Mutating a nanobody against an AlpA family phage regulatory protein

A tryptophan on a helix near the target's C-terminus is the landmark of this site, a broad aromatic ring that offers both a nonpolar face and a hydrogen-bond donor. The target is an AlpA family phage regulatory protein from Burkholderiales, possibly one domain of it, and the binder is a 126-residue nanobody. All structures and binding effects described here come from computation, and none has been measured.

Target sequence: MEKLQALQVEMPQAGYIRQAGLLEVLPISPATLWRWVNKDAFPKPVKLSSRVTAWRFDEVRCWLQANG

Starting nanobody: QVQLQESGGGLVQAGGSLRLSCAASGNIGIIIEFGWYRQAPGKERELVASITSFGRTNYADSVKGRFTISRDNAKNTVYLQMNSLKPEDTAVYYCAAEILGPDGRVPEGDTPFPYWGQGTQVTVSS

Backbone model:
Amino acid sequence: MEKLQALQVEMPQAGYIRQAGLLEVLPISPATLWRWVNKDAFPKPVKLSSRVTAWRFDEVRCWLQANG
Amino acid sequence: QVQLQESGGGLVQAGGSLRLSCAASGNIGIIIEFGWYRQAPGKERELVASITSFGRTNYADSVKGRFTISRDNAKNTVYLQMNSLKPEDTAVYYCAAEILGPDGRVPEGDTPFPYWGQGTQVTVSS
């Protein structure tokens, strides 16, 4: 938690991270990521356009902080 | 490396209450989901209740309104409050968890619950 909390401070801006970038930080499979989303164990993504799905970085940071 | 330890089982009269606890210890980063399962002799193991990191709960129909799952993230502990117990609730109760390690990795596998406790017996007499 504290090391991830430090990352949150260093990158506090509102922003979006797409699946590939998210999976660089969380070394899990895409199947695992979506299983977690679908059971309310990870933040839900947003649609930035019809073809662009991304996660709000502040929500991912809060998830790490709240559960770590 | 990760261990789950149940406690709180025992013998109780029908209509009584028990509270099960399960503490997770070892190399833990984030507990994604806890589950309580039970298995009566000669029956398949069944999910009783589960709770996710966001606090979403699910219950088997047979226990809804009688059992309550909760978790204490600071203690890496899950609880099952069992009220209005019936002889049909007699079983070994197992704690299970999906856990993300502190390095951000999960164990490989198809199962949603790779970690299991040894079980605690709950016996409800009529």

Numbering runs sequentially along each chain, without an antibody scheme. That tryptophan is the target's W63, and the target's W36 sits on another helix beside the positively charged R35 and K39. A target loop running from D40 to P43 follows them. Every mutation is in the binder, and each mutant is made from the best design so far, called the parent sequence.

The R105Y mutant seemingly has about the same affinity as the parent sequence, by prediction. In CDR3, the binder's R105 lies against target P27, whereas tyrosine finds no lasting partner. The binder's R56 also picks up a hydrogen bond to the backbone of target N38, with no net benefit. The mutation is not kept.

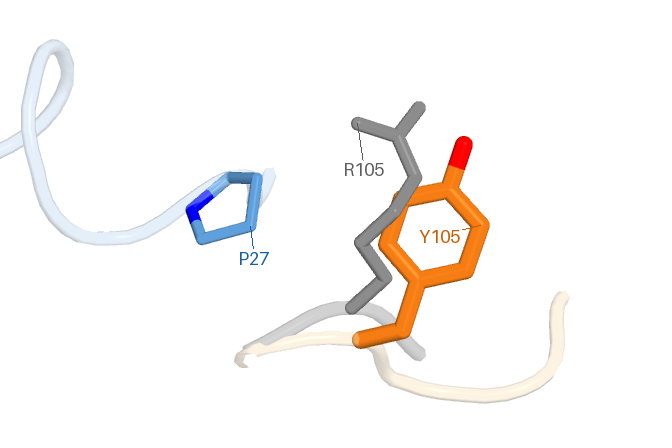
R105Y near target P27, with the old side chain in gray, the new one in orange and the target in blue. Each close-up shows one of several predicted models, with close polar atoms joined by dashes; the text follows the consensus of the predictions, so the two can differ.

Judged against the parent sequence, the R105W mutant's predicted hold is neither firmer nor looser. Tryptophan also fails to keep the contact with target P27, which suggests that this contact is worth little. Arginine stays.

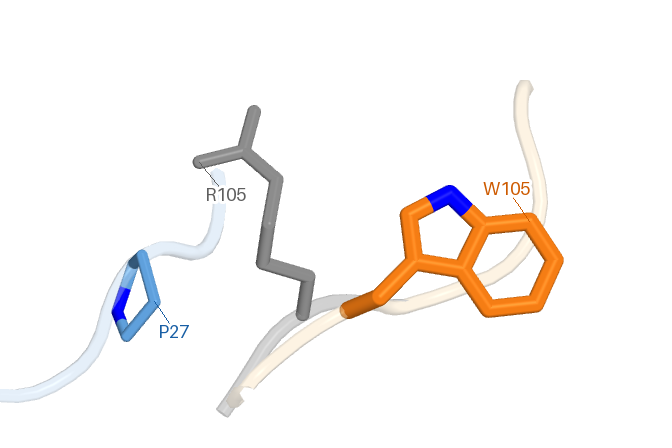
R105W beside target P27.

In silico, affinity declines with G29L, S53N and E98V together. The model cannot place this mutant reliably, so only the old contacts offer clues. The binder's G29 in CDR1 grazes target N67 and G68, and its S53 in CDR2 hydrogen-bonds to the backbone of target A41. Its E98 in CDR3 forms salt bridges with target R35 and K39 and a hydrogen bond with W36. Valine can make none of those bonds, a plausible cause, but the mutations cannot be separated. All are dropped.

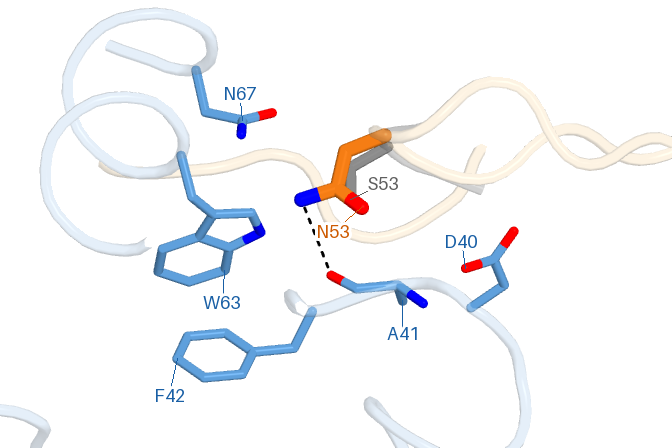
S53N among target D40, A41, F42, W63 and N67.

Versus the parent sequence, the mutant with E33D, R56K and P112I is probably the weaker binder, and its modelled position is uncertain. In the parent, E33 in CDR1 pairs with target K39, R56 in CDR2 pairs with target D40, and P112 in CDR3 only brushes target R35. Aspartate and lysine preserve the charges but alter reach and geometry, which may matter for a salt bridge. The parent stands.

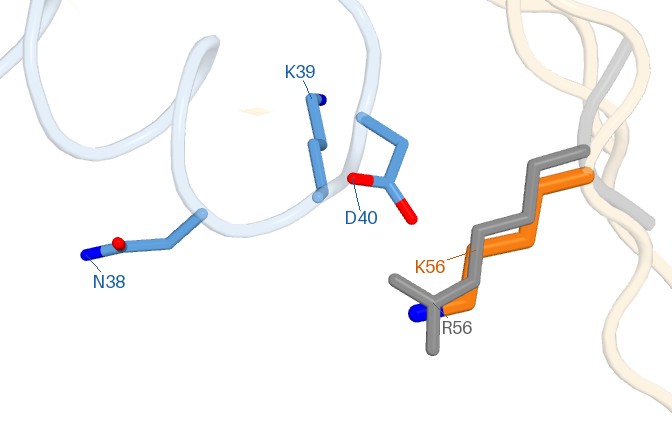
R56K with target N38, K39 and D40.

I30V in the binder is predicted to strengthen binding. In CDR1, isoleucine rests on target W63, L64 and N67, while valine, one carbon smaller, keeps W63 and N67 and lets go of L64. A lost contact does not explain a gain, though the smaller residue may fit more comfortably against this helix. I30V joins the parent sequence.

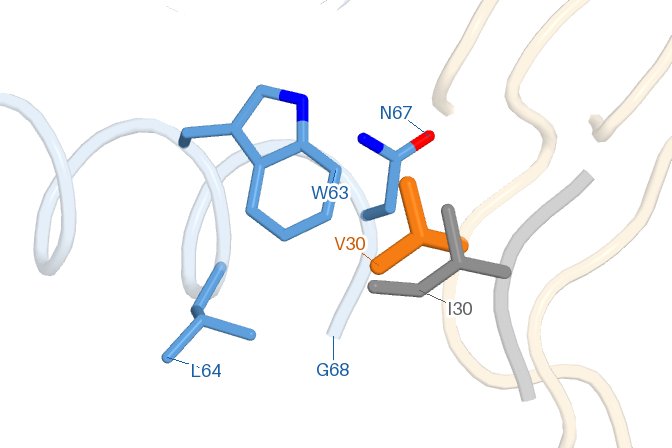
I30V facing target W63, L64, N67 and G68.

Consider I32F, which sharply lowers the computed affinity. The binder's I32, in CDR1, nestles against both target tryptophans, W36 and W63, and with phenylalanine no dependable complex emerges. An aromatic ring might seem a natural partner for them, but the space probably suits a compact, branched side chain. Isoleucine is retained.

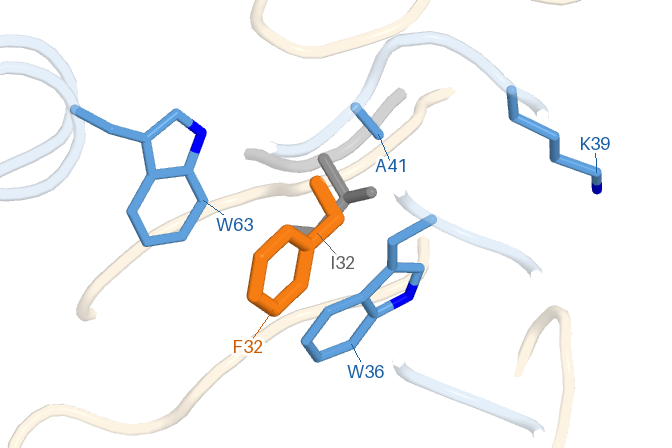
I32F with target W36, K39, A41 and W63.

With I32L, E98Q and R105W, the modelled affinity appears far lower than the parent's. No trustworthy arrangement is found. Leucine changes the shape presented to the target tryptophans, and glutamine removes the charge that pairs with target R35 and K39. R105W was neutral earlier and R105 now has no stable contact, so suspicion falls on the other two mutations. None is kept.

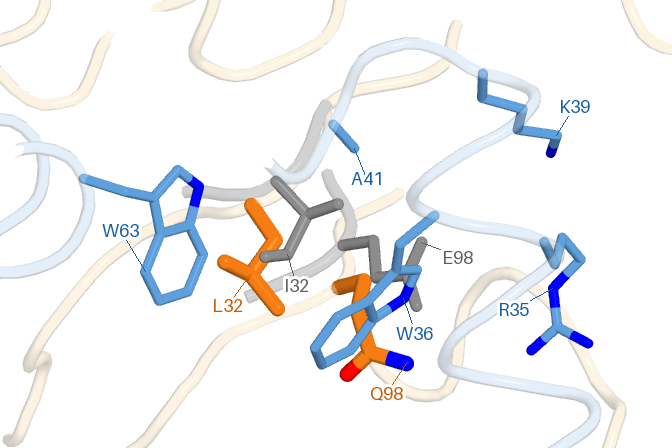
I32L and E98Q with target R35, W36, K39, A41 and W63.

The T52L mutant's computed grip is much looser than that of the parent sequence. In CDR2, the binder's T52 sits against target K39 and A41 and hydrogen-bonds to the backbone of D40. Leucine is bulkier and has no hydroxyl, and either difference could explain why the mutant finds no convincing way to dock. Threonine remains.

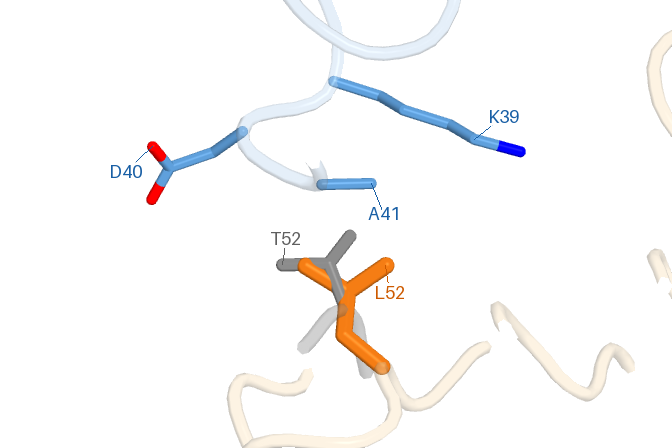
T52L beside target K39, D40 and A41.

In silico, E33D, E98D and G101H together bring a steep fall in affinity. The binding geometry is unresolved. Both glutamates reach target K39 in the parent, and E98 also reaches R35 and W36, so shortening them may leave their charges too far away. Histidine also adds bulk in CDR3, where G101 just skims target L4. The set is discarded.

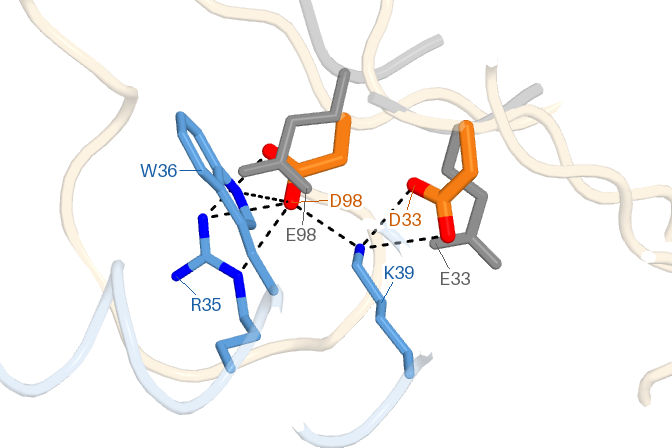
E98D and E33D with target R35, W36 and K39.

The mutant carrying S53A, R56L and E98Y is probably a much weaker binder than the parent sequence. It has no reliable modelled placement. Alanine lacks the hydroxyl that bonds to the backbone of target A41, leucine cannot pair with target D40, and tyrosine offers no negative charge to target R35 and K39. Any of these losses could contribute, and the parent is unchanged.

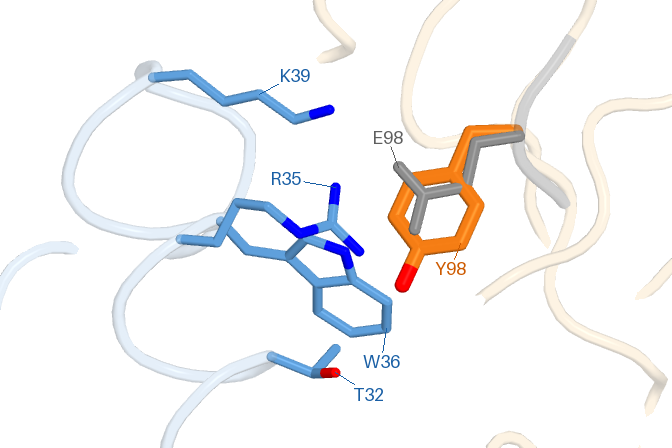
E98Y laid onto the earlier design's pose, with target T32, R35, W36 and K39.

F54L in the binder is predicted to strengthen binding greatly. In CDR2, phenylalanine contacts target D40, A41, F42, P43 and W63, and leucine keeps all but P43. Nearby, the binder's T52 loses touch with target K39, but its S53 gains a hydrogen bond to target W63. Framework residue N73 also gains hydrogen bonds to target N67 and the backbone of A66. The smaller side chain may let the binder settle close enough for these bonds to form. F54L is carried forward.

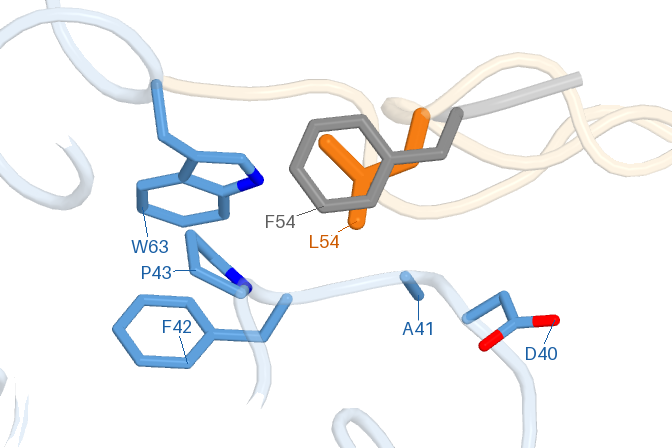
F54L against target D40, A41, F42, P43 and W63.

Take G29S, E33L and L100F, which together lower the predicted affinity. Serine makes only glancing contacts. In CDR3, phenylalanine extends the binder's L100 contact with target W36 to L4, L26, P27 and I28. However, leucine at 33 no longer engages target K39, and the binder's E98 loses its salt bridge to that lysine too. The extra nonpolar contact may not repay leaving K39 without its partners. These mutations are dropped.

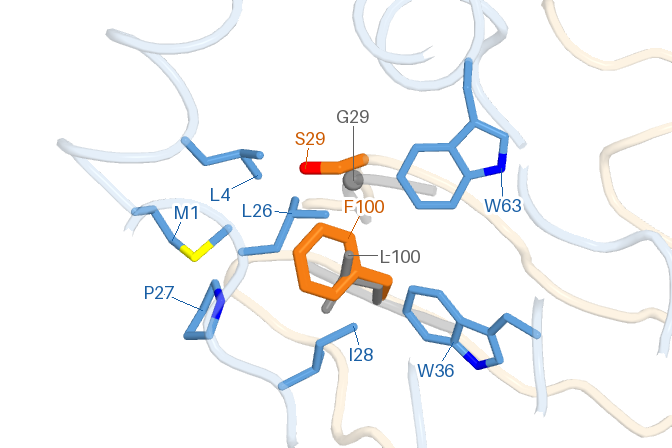
L100F and G29S near target M1, L4, L26, P27, I28, W36 and W63, with the old binder laid onto the new pose.

The L54W mutant seemingly has lower affinity than the parent sequence in the model. Tryptophan gives up target D40, keeps A41, F42 and W63, and reaches P43, E59 and C62, while the backbone of the binder's S53 gains a hydrogen bond to target N67. Leucine thus outperforms both aromatic residues, suggesting that fit matters more here than surface covered. Leucine stays.

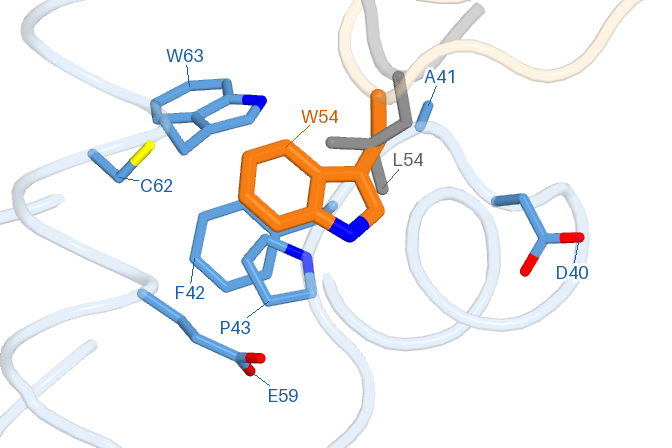
L54W among target D40, A41, F42, P43, E59, C62 and W63.

Judged against the parent sequence, the predicted hold with I32L, T52S and R56K is far looser. The model settles on no credible complex. Each swap looks conservative, yet they alter the binder's contacts with the target tryptophans, the D40 backbone and the D40 side chain at once. Losing the branch next to the backbone at 32 or 52 may spoil a close fit. None is adopted.

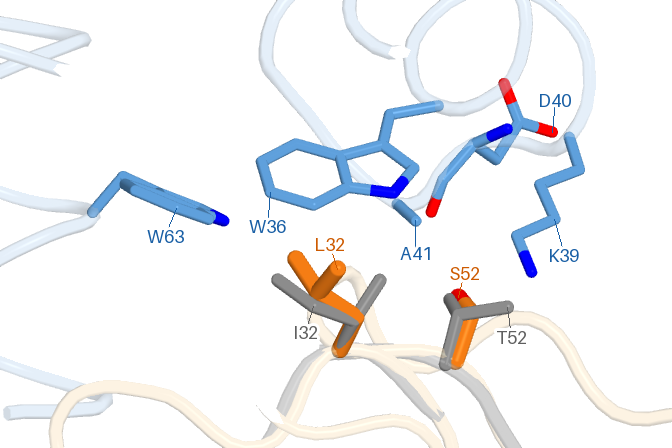
I32L and T52S laid onto the earlier design's pose, with target W36, K39, D40, A41 and W63.

In silico, E98I reduces affinity relative to the parent sequence. Isoleucine only brushes target W36 and K39, giving up the salt bridges to R35 and K39 and the hydrogen bond to W36. CDR3 contacts shift as well. The binder's P102 gains a backbone hydrogen bond with target M1, its P107 loses one with target R35, and its R105 touches target P27 but comes near the like charge of K3. This single mutation supports the inference that the basic patch needs an acidic partner, and glutamate stays.

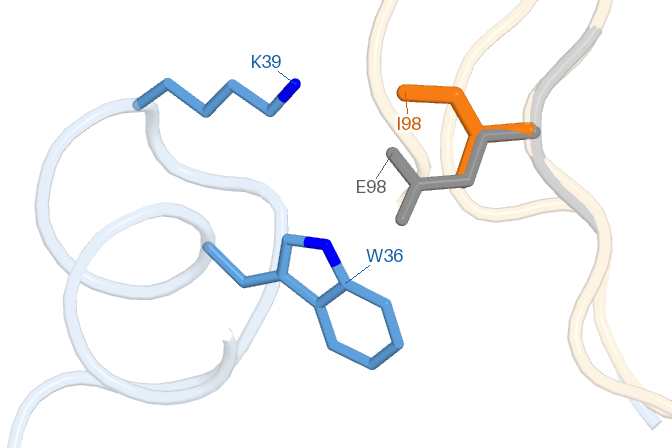
E98I with target W36 and K39, the old binder laid onto the new pose.

Versus the parent sequence, the mutant with G101L, P102M and P107R is probably the stronger binder. In CDR3, neither G101 nor P102 holds a steady contact. Now L101 grazes target L4, while M102 lies against target E2, L4 and Q5 and forms backbone hydrogen bonds with K3 and L4. Replacing proline frees a backbone NH, which may help it engage the target's N-terminus. R107 loses proline's backbone bond to target R35, the binder's L100 gains target W63, and its V106 eases off target W36. M102 looks the likeliest contributor, but it is not tested alone. All three enter the parent sequence.

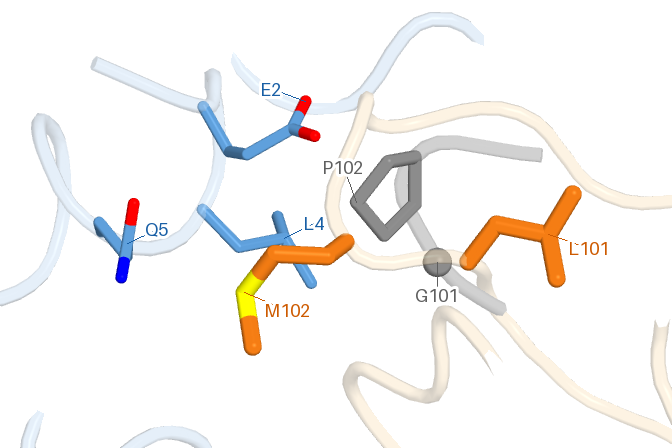
P102M and G101L with target E2, L4 and Q5, the old binder laid onto the new pose.

T111N in the binder leaves predicted binding essentially as it is. Neither residue at this CDR3 position has a lasting contact with the target. The binder's V106 returns to target W36 without evident benefit, and the mutation is not kept.

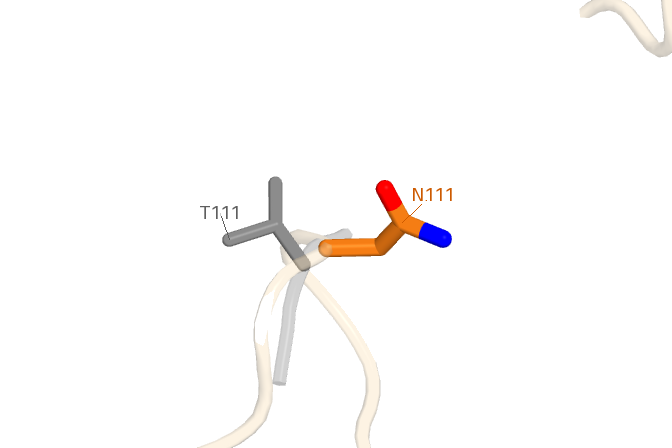
T111N, with no target residue close enough to draw.

Consider R56K, V106L and T111N, which together neither raise nor lower the computed affinity appreciably. Lysine still lies against target D40 but loses the salt bridge. L106 rests on target W36, which valine only grazed, the binder's L100 leaves target W63, and N111 stays out of contact. Either the salt bridge is dispensable here or the changes offset each other. The parent is retained.

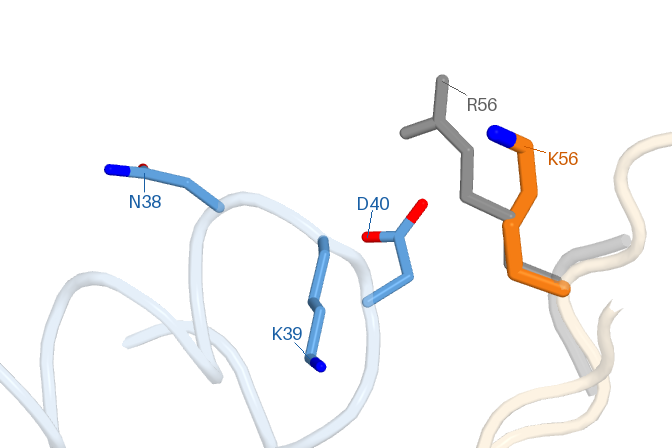
R56K beside target N38, K39 and D40.

The best design overall carries I30V, F54L, G101L, P102M and P107R. It is predicted to bind far better than the starting nanobody, and its interface is modelled with confidence.

Final sequence: QVQLQESGGGLVQAGGSLRLSCAASGNIGVIIEFGWYRQAPGKERELVASITSLGRTNYADSVKGRFTISRDNAKNTVYLQMNSLKPEDTAVYYCAAEILLMDGRVREGDTPFPYWGQGTQVTVSS

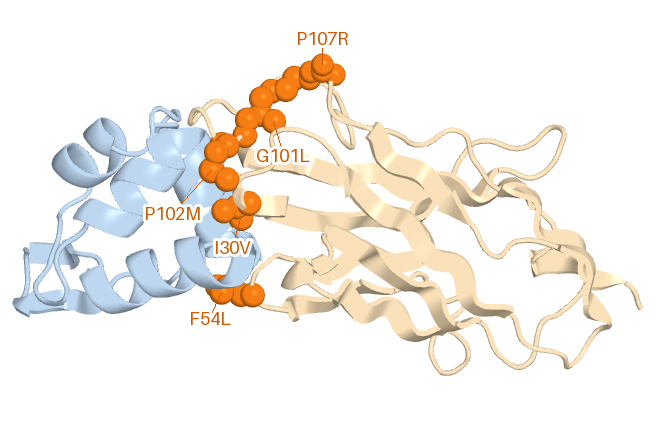
The whole final complex, with the target in pale blue, the binder in pale orange and the side chains that differ from the start as orange spheres.

The predictions favor a binder that covers target W36 and W63 with modest aliphatic side chains: valine at 30, isoleucine at 32 and leucine at 54, supported by L100. Around that core they favor polar partners, with the binder's T52 and S53 bonding to the backbone of target D40 and A41, S53 also to target W63, and N73 to target N67. Target R35 and K39 are best met by glutamate at 98, with E33 also pairing with K39, although only 98 is tested alone. The binder's R56 pairs with target D40, but lysine passes in one combination. The target's N-terminus offers further contact to M102, favored together with L101 and R107, while the swaps tried alone at 105 and 111 make little difference. The predictions argue against aromatic bulk at 32 or 54, leucine at 52 and loss of the negative charge at 98, even where a replacement touches more of the target.